Nanobody substitutions against an HPt domain-containing protein

Target, the HPt domain-containing protein of Neosynechococcus sphagnicola: MQEPSHQNDPPSENPINWEFLHQLSDGDTEFQMELLDVFVTDTQSNLDLIKTAIAAQDCRGVEQSAHRIKGASGSLGITAMQSVAATLEDQARDQQLTDAIELLSRLEWLLQTVEAAGSLAS

Starting nanobody, numbered sequentially: QVQLQESGGGLVQPGGSLTLSCAASGYPSNPVEDGWFRQAPGKENEGVAAIYVRRGRITYADSVKGRFTISRDNAKDTVYLRMNSLKPEDTAIYYCASVYINRYDYGLERYWGQGTQVTVSS

Computed backbone of the complex, before any changes:
């Protein structure tokens, strides 16, 4: 199987004028909305995994999915979600799921707020 | 890692049509924007068309507007360039390129293929 040419291949000219793509040329608002759409989809998937893990009393599953939400939220500067996810991750790491349903509900509400803001900007 | 494979290039007479496709495979992340680029002998690489994956904003180079159409099949992770009314000036190696967001650290990842030759001559 032949892989496409990238920076790790033998030296060749970079064939791509990346500035033609929207996200690099001018702080494109639409790129920010694409970024939020990815975040909403990924985070909903992780919240669904947390819900399943809580039901199964799978503390490691809760910790792993909360860790991913924390990282993604932090990368995007969504500090309220980052903080709640960090609390859930820490509690799950300590094998404590007593507050997990409440923290999950807070994350779900915050995600809806983020999703609503993205839709209004479009 | 993502791998991009172009296909559909070839030799065509002026006024003819070709459709290029670019299929993404490998370890997929979250695609954000795809583009088609070309490089003719002795010329700089130029952007031809670009499309946002989720929001659908499209841009064309002035030289191809009205003749080329970019589209994307999100279920197949495949982007297309339908080229009509081809001219000798369209002769070039055509490359697809894509920007992805890493779901874990939200960094940008850039990929491009090896290119496919399009030759327009009588």
């Amino acid at each position: 199987m032949q892989e496409p040419s990238h920076q790790n291949d033998p030296p060749s000219e970079n064939p791509i004028n990346w500035e033609f793509l929207h996200q690099l040329s001018d702080g494109d608002t639409e790129f920010q909305m694409e970024l939020l759409d990815v975040f909403v989809t990924d985070t909903q998937s992780n919240l669904d995994l947390i819900k399943t893990a809580i039901a199964a009393q799978d503390c490691r599953g809760v910790e792993q999915s909360a860790h991913r939400i924390k990282g993604a939220s932090g990368s995007l500067g969504i500090t309220a979600m980052q903080s709640v996810a960090a609390t859930l991750e820490d509690q799950a790491r300590d094998q404590q799921l007593t507050d997990a349903i409440e923290l999950l509900s807070r994350l779900e509400w915050l995600l809806q707020t983020v999703e609503a803001a993205g839709s209004l900007a479009s | 890692q993502v791998q991009l494979q172009e296909s559909g290039g070839g030799l065509v007479q002026p006024g003819g049509s070709l459709t290029l496709s670019c299929a993404a495979s490998g370890y997929p992340s979250n695609p954000v924007e795809d583009g088609w680029f070309r490089q003719a002998p002795g010329k700089e690489n130029e952007g031809v068309a670009a499309i946002y994956v989720r929001r659908g904003r499209i841009t064309y180079a002035d030289s191809v507007k009205g003749r080329f159409t970019i589209s994307r099949d999100n279920a197949k992770d495949t982007v297309y360039l339908r080229m009509n009314s081809l001219k000798p000036e369209d002769t070039a190696i055509y490359y697809c390129a894509s920007v992805y967001i890493n779901r874990y650290d939200y960094g940008l990842e850039r990929y491009w293929g090896q290119g496919t030759q399009v030759t327009v001559s009588s």

Nothing here is measured in a lab: the structures are modelled, and each outcome rests on a computed score.

1. What do A50L, Y52F and Y111L do to the starting nanobody? Binder A50 touches target F20, Y52 hydrogen-bonds to target D28 amid H22, E30, F31 and E34, and Y111 grazes target W18. Prediction: The design comes out far behind, with no reliable pose. Losing the Y52 hydroxyl may contribute, but no substitution is isolated.

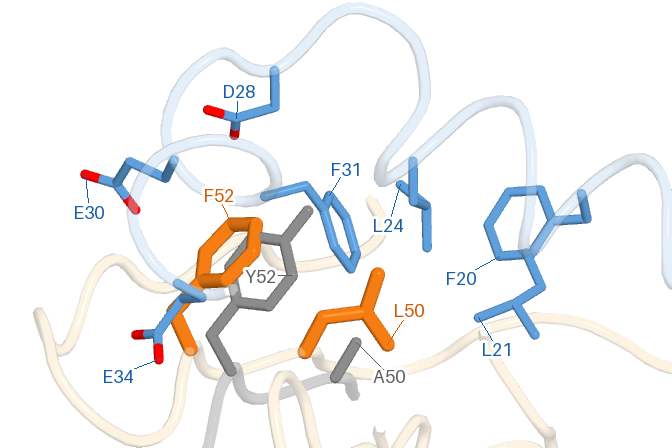
Y52F and A50L near target F20, D28 and F31, with old side chains gray, new ones orange and target residues blue. These views use one predicted model apiece and draw its polar contacts as dashes; the text goes by what most predictions agree on, which may be fewer bonds.

2. How do V32H, I101W and D105S fare? Binder V32 meets target F31 and E34, I101 touches target L35, and the D105 backbone hydrogen-bonds to target S75. Prediction: Computed affinity falls sharply, and placement is uncertain. Larger rings may crowd this nonpolar patch.

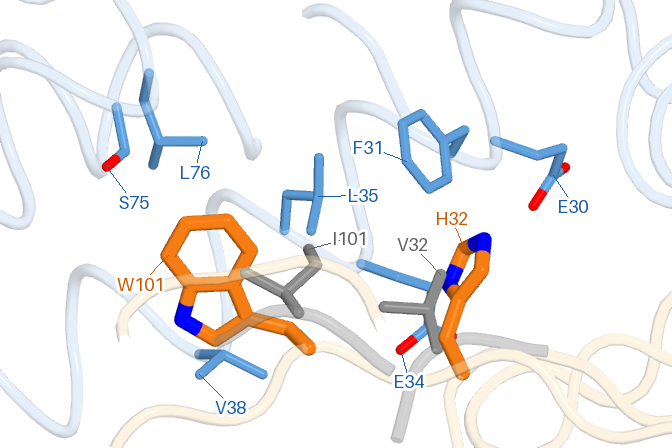
I101W and V32H with target F31, E34 and L35.

3. What follows from E33K, R54H and Y106F? Binder E33 contacts target L21, H22 and Q23, and R54 salt-bridges target E34. Y106 lies among target L35, V38, F39, A72, S75 and L76, hydrogen-bonding to D42. Prediction: The set is computed to be unfavorable. In a shifted pose, K33 pairs with target D28, but H54 lacks the salt bridge and F106 the hydrogen bond, losses that may outweigh the gain.

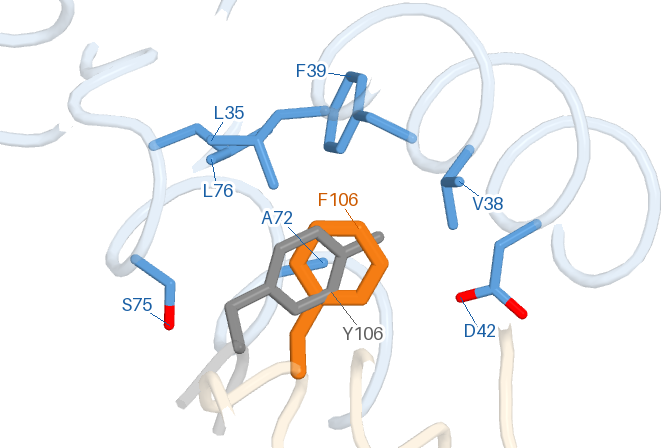
Y106F among target F39, D42 and L76.

4. What about S98Y, I101V and Y111S in CDR3? Binder S98 and Y111 only brush target W18, while I101 rests on target L35. Prediction: This design is far inferior by the score. Without a dependable pose, contacts cannot explain why.

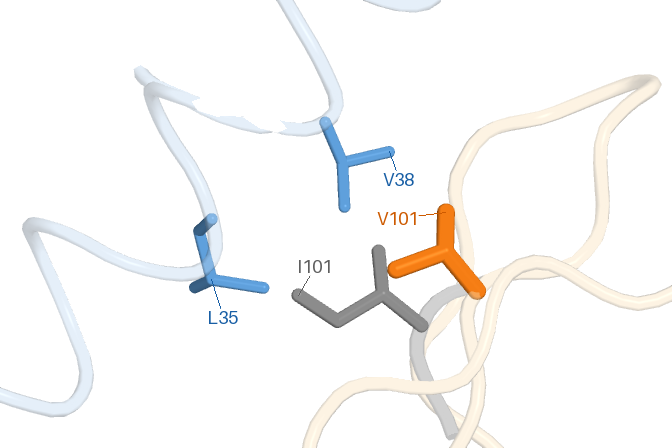
I101V beside target L35 and V38.

5. What does R55Y do alone? This CDR2 arginine lies against target M33 and E34 and salt-bridges D37. Prediction: Expected affinity drops steeply, and no clear pose emerges. A neutral ring probably suits this acidic helix less than a positive charge does.

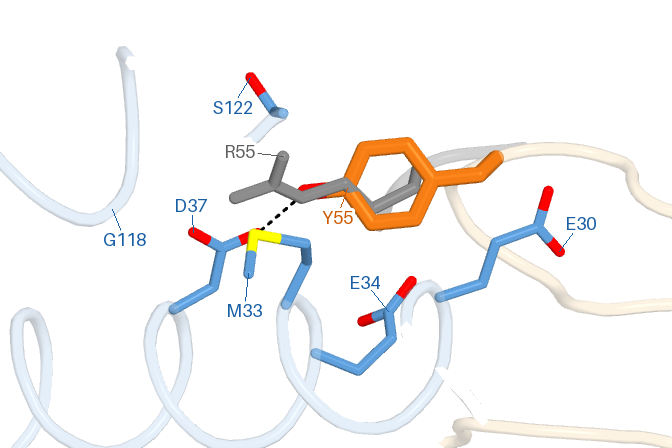
R55Y near target M33, E34 and D37.

6. How do R55M, Y106L and R110L compare with the incumbent, still the starting design? Binder R55 pairs with target D37, Y106 bonds to target D42, and R110 leans on target W18 and L24. Prediction: They come out far behind, with placement unresolved. The nonpolar replacements cannot make that salt bridge or hydrogen bond, a plausible cost.

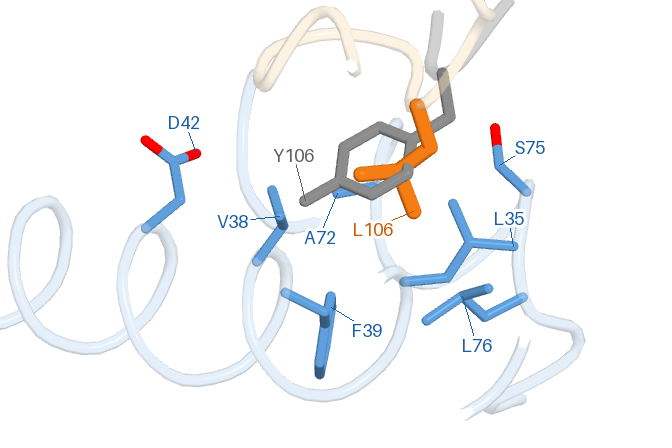
Y106L among target V38, F39 and D42.

7. Does Y111I matter, given that the binder's tyrosine only skims target W18? Prediction: It is computed to be unfavorable and leaves the pose uncertain. So faint a contact does not explain the result.

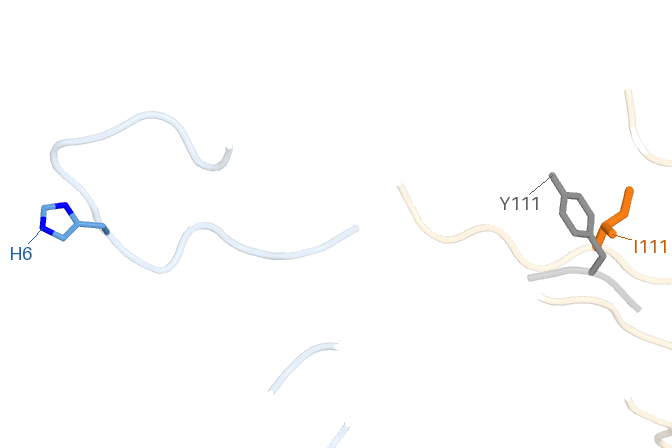
Y111I with target H6.

8. What happens with E33D, Y52H and S98Y? Binder E33 hydrogen-bonds to target H22 and Q23, Y52 bonds to target D28, and S98 grazes target W18. Prediction: Modelled affinity falls greatly, without a trustworthy pose. Shorter side chains at 33 and 52 might miss their partners, or Y98 might crowd its neighbors.

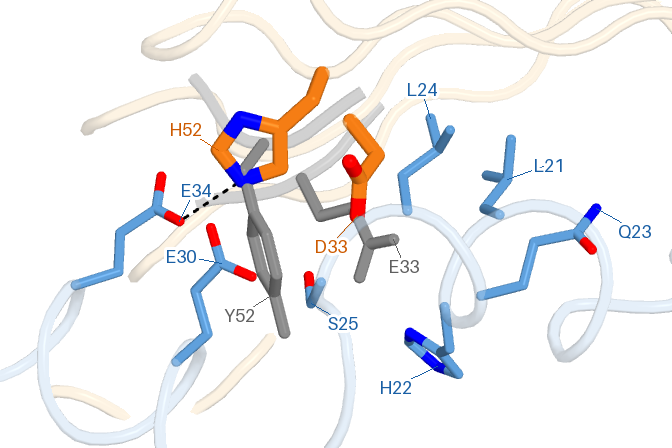
Y52H and E33D near target H22, Q23 and E30.

9. What does Y106W do? The binder's tyrosine occupies the largely nonpolar pocket around target F39 and L76, hydrogen-bonding to D42. Prediction: The design comes out ahead and becomes the incumbent. W106 keeps the D42 bond and the pocket contacts except target L35, which binder V32 now touches. The binder's V53 backbone gains a bond to target E34. Tryptophan probably fills the pocket more fully while still donating a hydrogen bond.

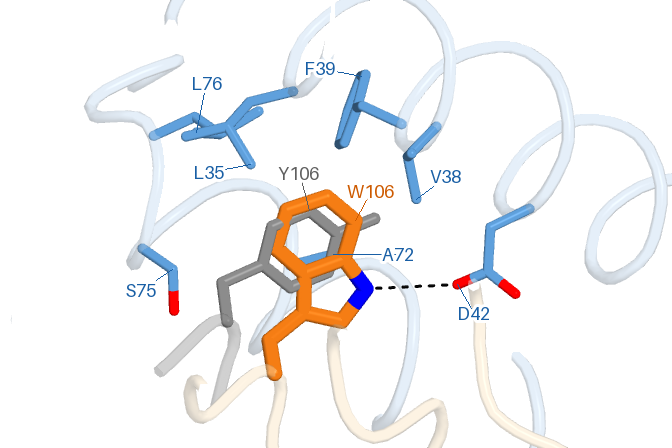
Y106W among target F39, D42, A72 and L76.

10. With W106 carried forward, how do V32L, E33K and R54F fare? Binder V32 touches target F31, E34 and L35, and E33 touches target L21. R54 salt-bridges target E34 and lies along D37 and V38. Prediction: Computed affinity rises greatly, and all three join the incumbent. The pose shifts: L32 retains target F31 and E34, K33 pairs with D28 and touches F31, and F54 gives up the salt bridge but reaches T41. Charge matching and broader packing may both help, though E33K also appears in unfavorable design 3.

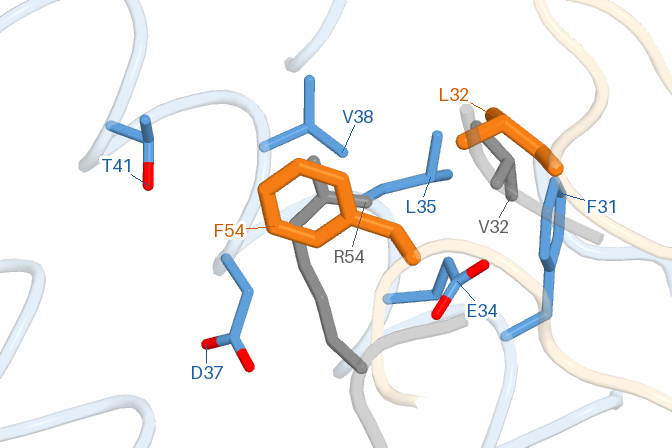
R54F and V32L along target F31, E34, V38 and T41.

11. What is the effect of R55W, now that the binder's arginine salt-bridges target E30 and D37? Prediction: The design is inferior by the score. W55 keeps the packing against target M33, E34 and D37 and the backbone bond to E34, so the lost charge is the likely cause.

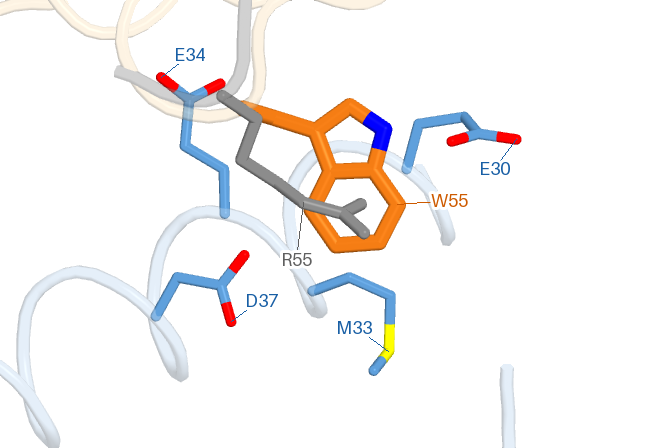
R55W beside target E30, M33 and D37.

12. How do V53I, W106F and R110K compare? The binder's V53 backbone bonds to target E34, and W106 bonds to target D42. R110 engages the target's L24 backbone and D26 carboxylate. Prediction: Expected affinity is about unchanged, and the incumbent stays. I53 and K110 preserve their contacts, while F106 loses its hydrogen bond. A new backbone bond from binder D105 to target S75 may compensate.

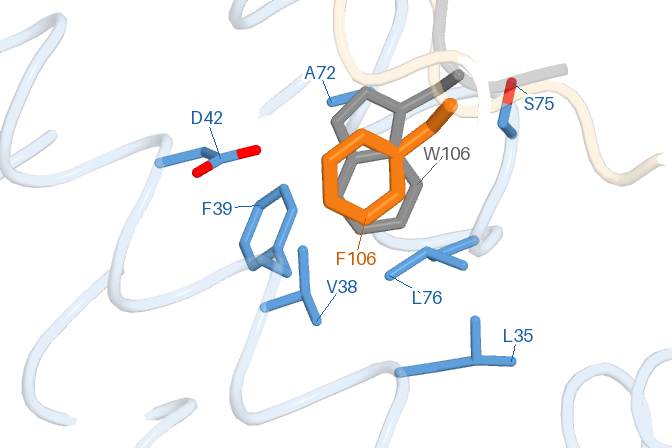
W106F among target F39, D42 and S75.

13. What comes of Y52K, R55H and L108I? Binder Y52 contacts target D28, E30 and F31, R55 pairs with target E30 and D37, and L108 touches target L24 and L35. Prediction: The combination is computed to be strongly unfavorable, with no settled pose. Losing the ring at 52 and most of the charge at 55 could each contribute.

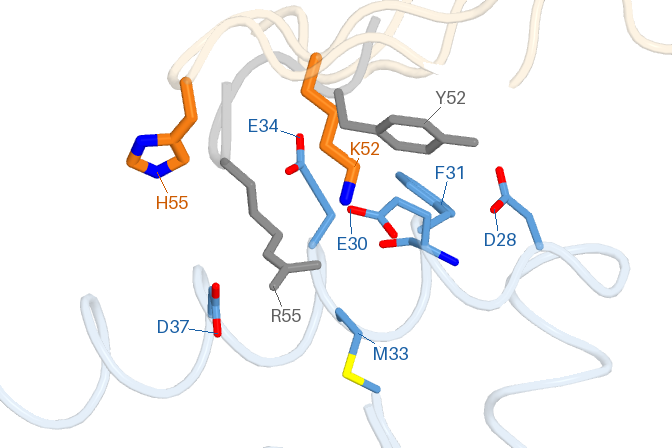
R55H and Y52K laid onto the earlier design's pose, near target D28, E30 and D37.

14. What if V53I and W106F come with F54H? Binder V53 and W106 bond to target E34 and D42 respectively, and F54 covers target E34, D37, V38 and T41. Prediction: This design comes out behind. I53 and F106 behave as in design 12, but H54 misses target T41. That comparison suggests the smaller, more polar ring is responsible, although position 110 also differs.

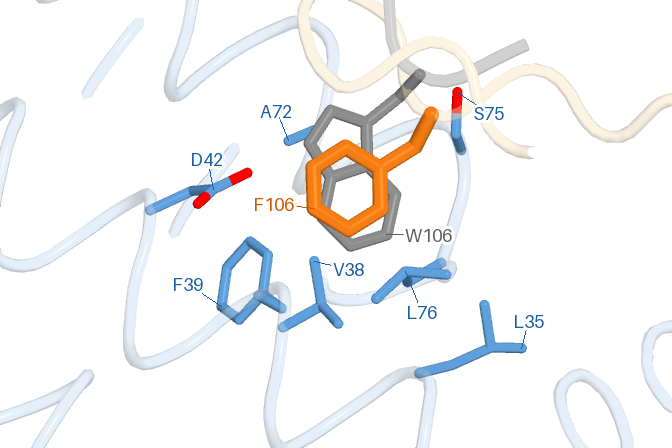
W106F with target V38, D42 and L76.

15. What do P31L, V99I and G107D do? Binder V99 touches target F31, while P31 and G107 have no lasting target contact. Prediction: The design is superior by the score and becomes the incumbent. I99 stays on target F31, L31 and D107 make no steady contact, and W106 gains target L35 and a backbone bond to S75. A change in loop shape may be involved, but no single substitution can be credited.

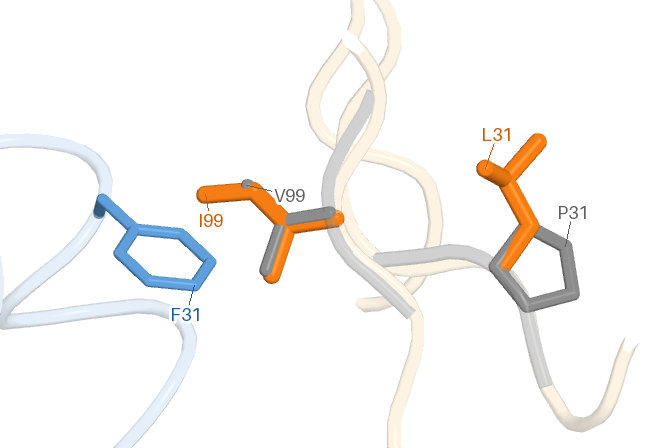
V99I and P31L with target F31.

16. How do R55K, R57T and R110P fare? These binder arginines salt-bridge target D37, E30 and D26 respectively, and R110 also bonds to the target's L24 backbone. Prediction: Modelled affinity falls. K55 pairs with target E30 and D37, but T57 only hydrogen-bonds to E30 and P110 disengages. The losses at 57 and 110 are the likelier cause.

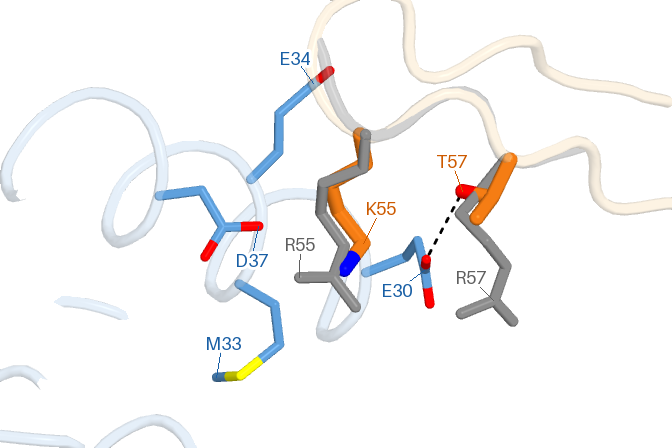
R55K and R57T near target E30 and D37.

17. What results from F54L, R55G and Y104W? Binder F54 reaches from target E34 to T41, R55 contacts target M33, E34 and D37, and Y104 rests on target R68. Prediction: The design comes out far behind. L54 loses target D37 and T41, G55 keeps only its backbone bond to E34, and W104 scarcely reaches R68. Reduced packing and lost charge probably add up.

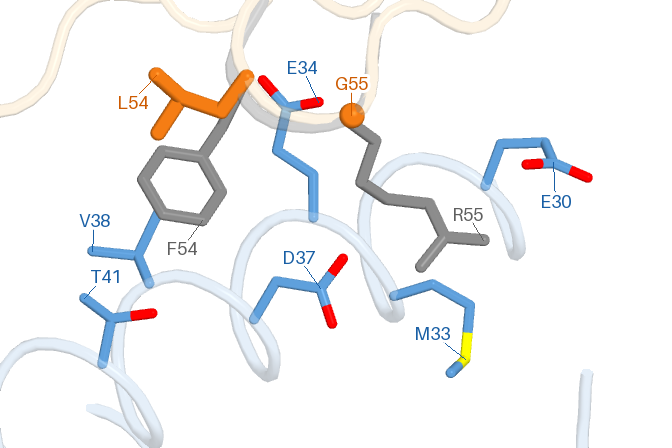
F54L and R55G along target E34, D37 and T41.

Design 15 is the best overall, far ahead of the start in the prediction and with a confidently modelled interface. It carries P31L, V32L, E33K, R54F, V99I, Y106W and G107D.

Final sequence: QVQLQESGGGLVQPGGSLTLSCAASGYPSNLLKDGWFRQAPGKENEGVAAIYVFRGRITYADSVKGRFTISRDNAKDTVYLRMNSLKPEDTAIYYCASIYINRYDWDLERYWGQGTQVTVSS

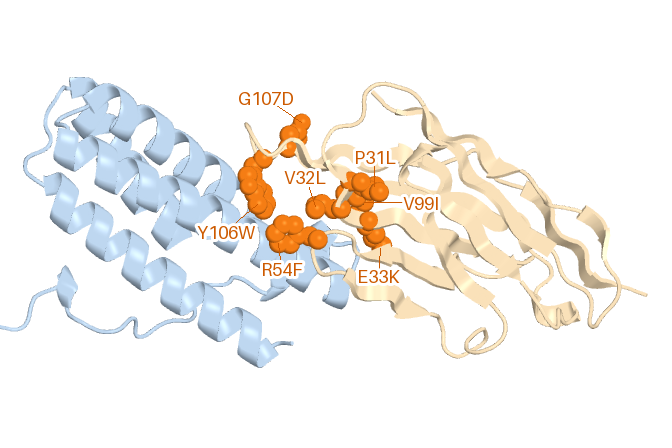
The final complex, with the target pale blue, the binder pale orange and side chains that differ from the start as orange spheres.

The predictions favor a binder that covers the target's nonpolar helical surface and meets the surrounding acids with positive charge. At binder 106 they favor tryptophan, which sits in the pocket around target F39 and L76 and hydrogen-bonds to D42. At binder 54 they favor phenylalanine, reaching target V38 and T41. Binder L32, Y52 and I99 gather around target F31, with Y52 also bonding to D28, while binder L108 covers target L24 and L35.

The favored charge pairs join binder K33, R55, R57, R103 and R110 to target D28, D37, E30, D42 and D26 respectively, and lysine appears tolerable at 110. Only the preferences for W106 and R55 among these rest on single substitutions, so the others are less certain. The predictions argue against neutral residues at 55 and, more tentatively, against smaller side chains at 54, replacing Y52, or removing the charges at 57 and 110.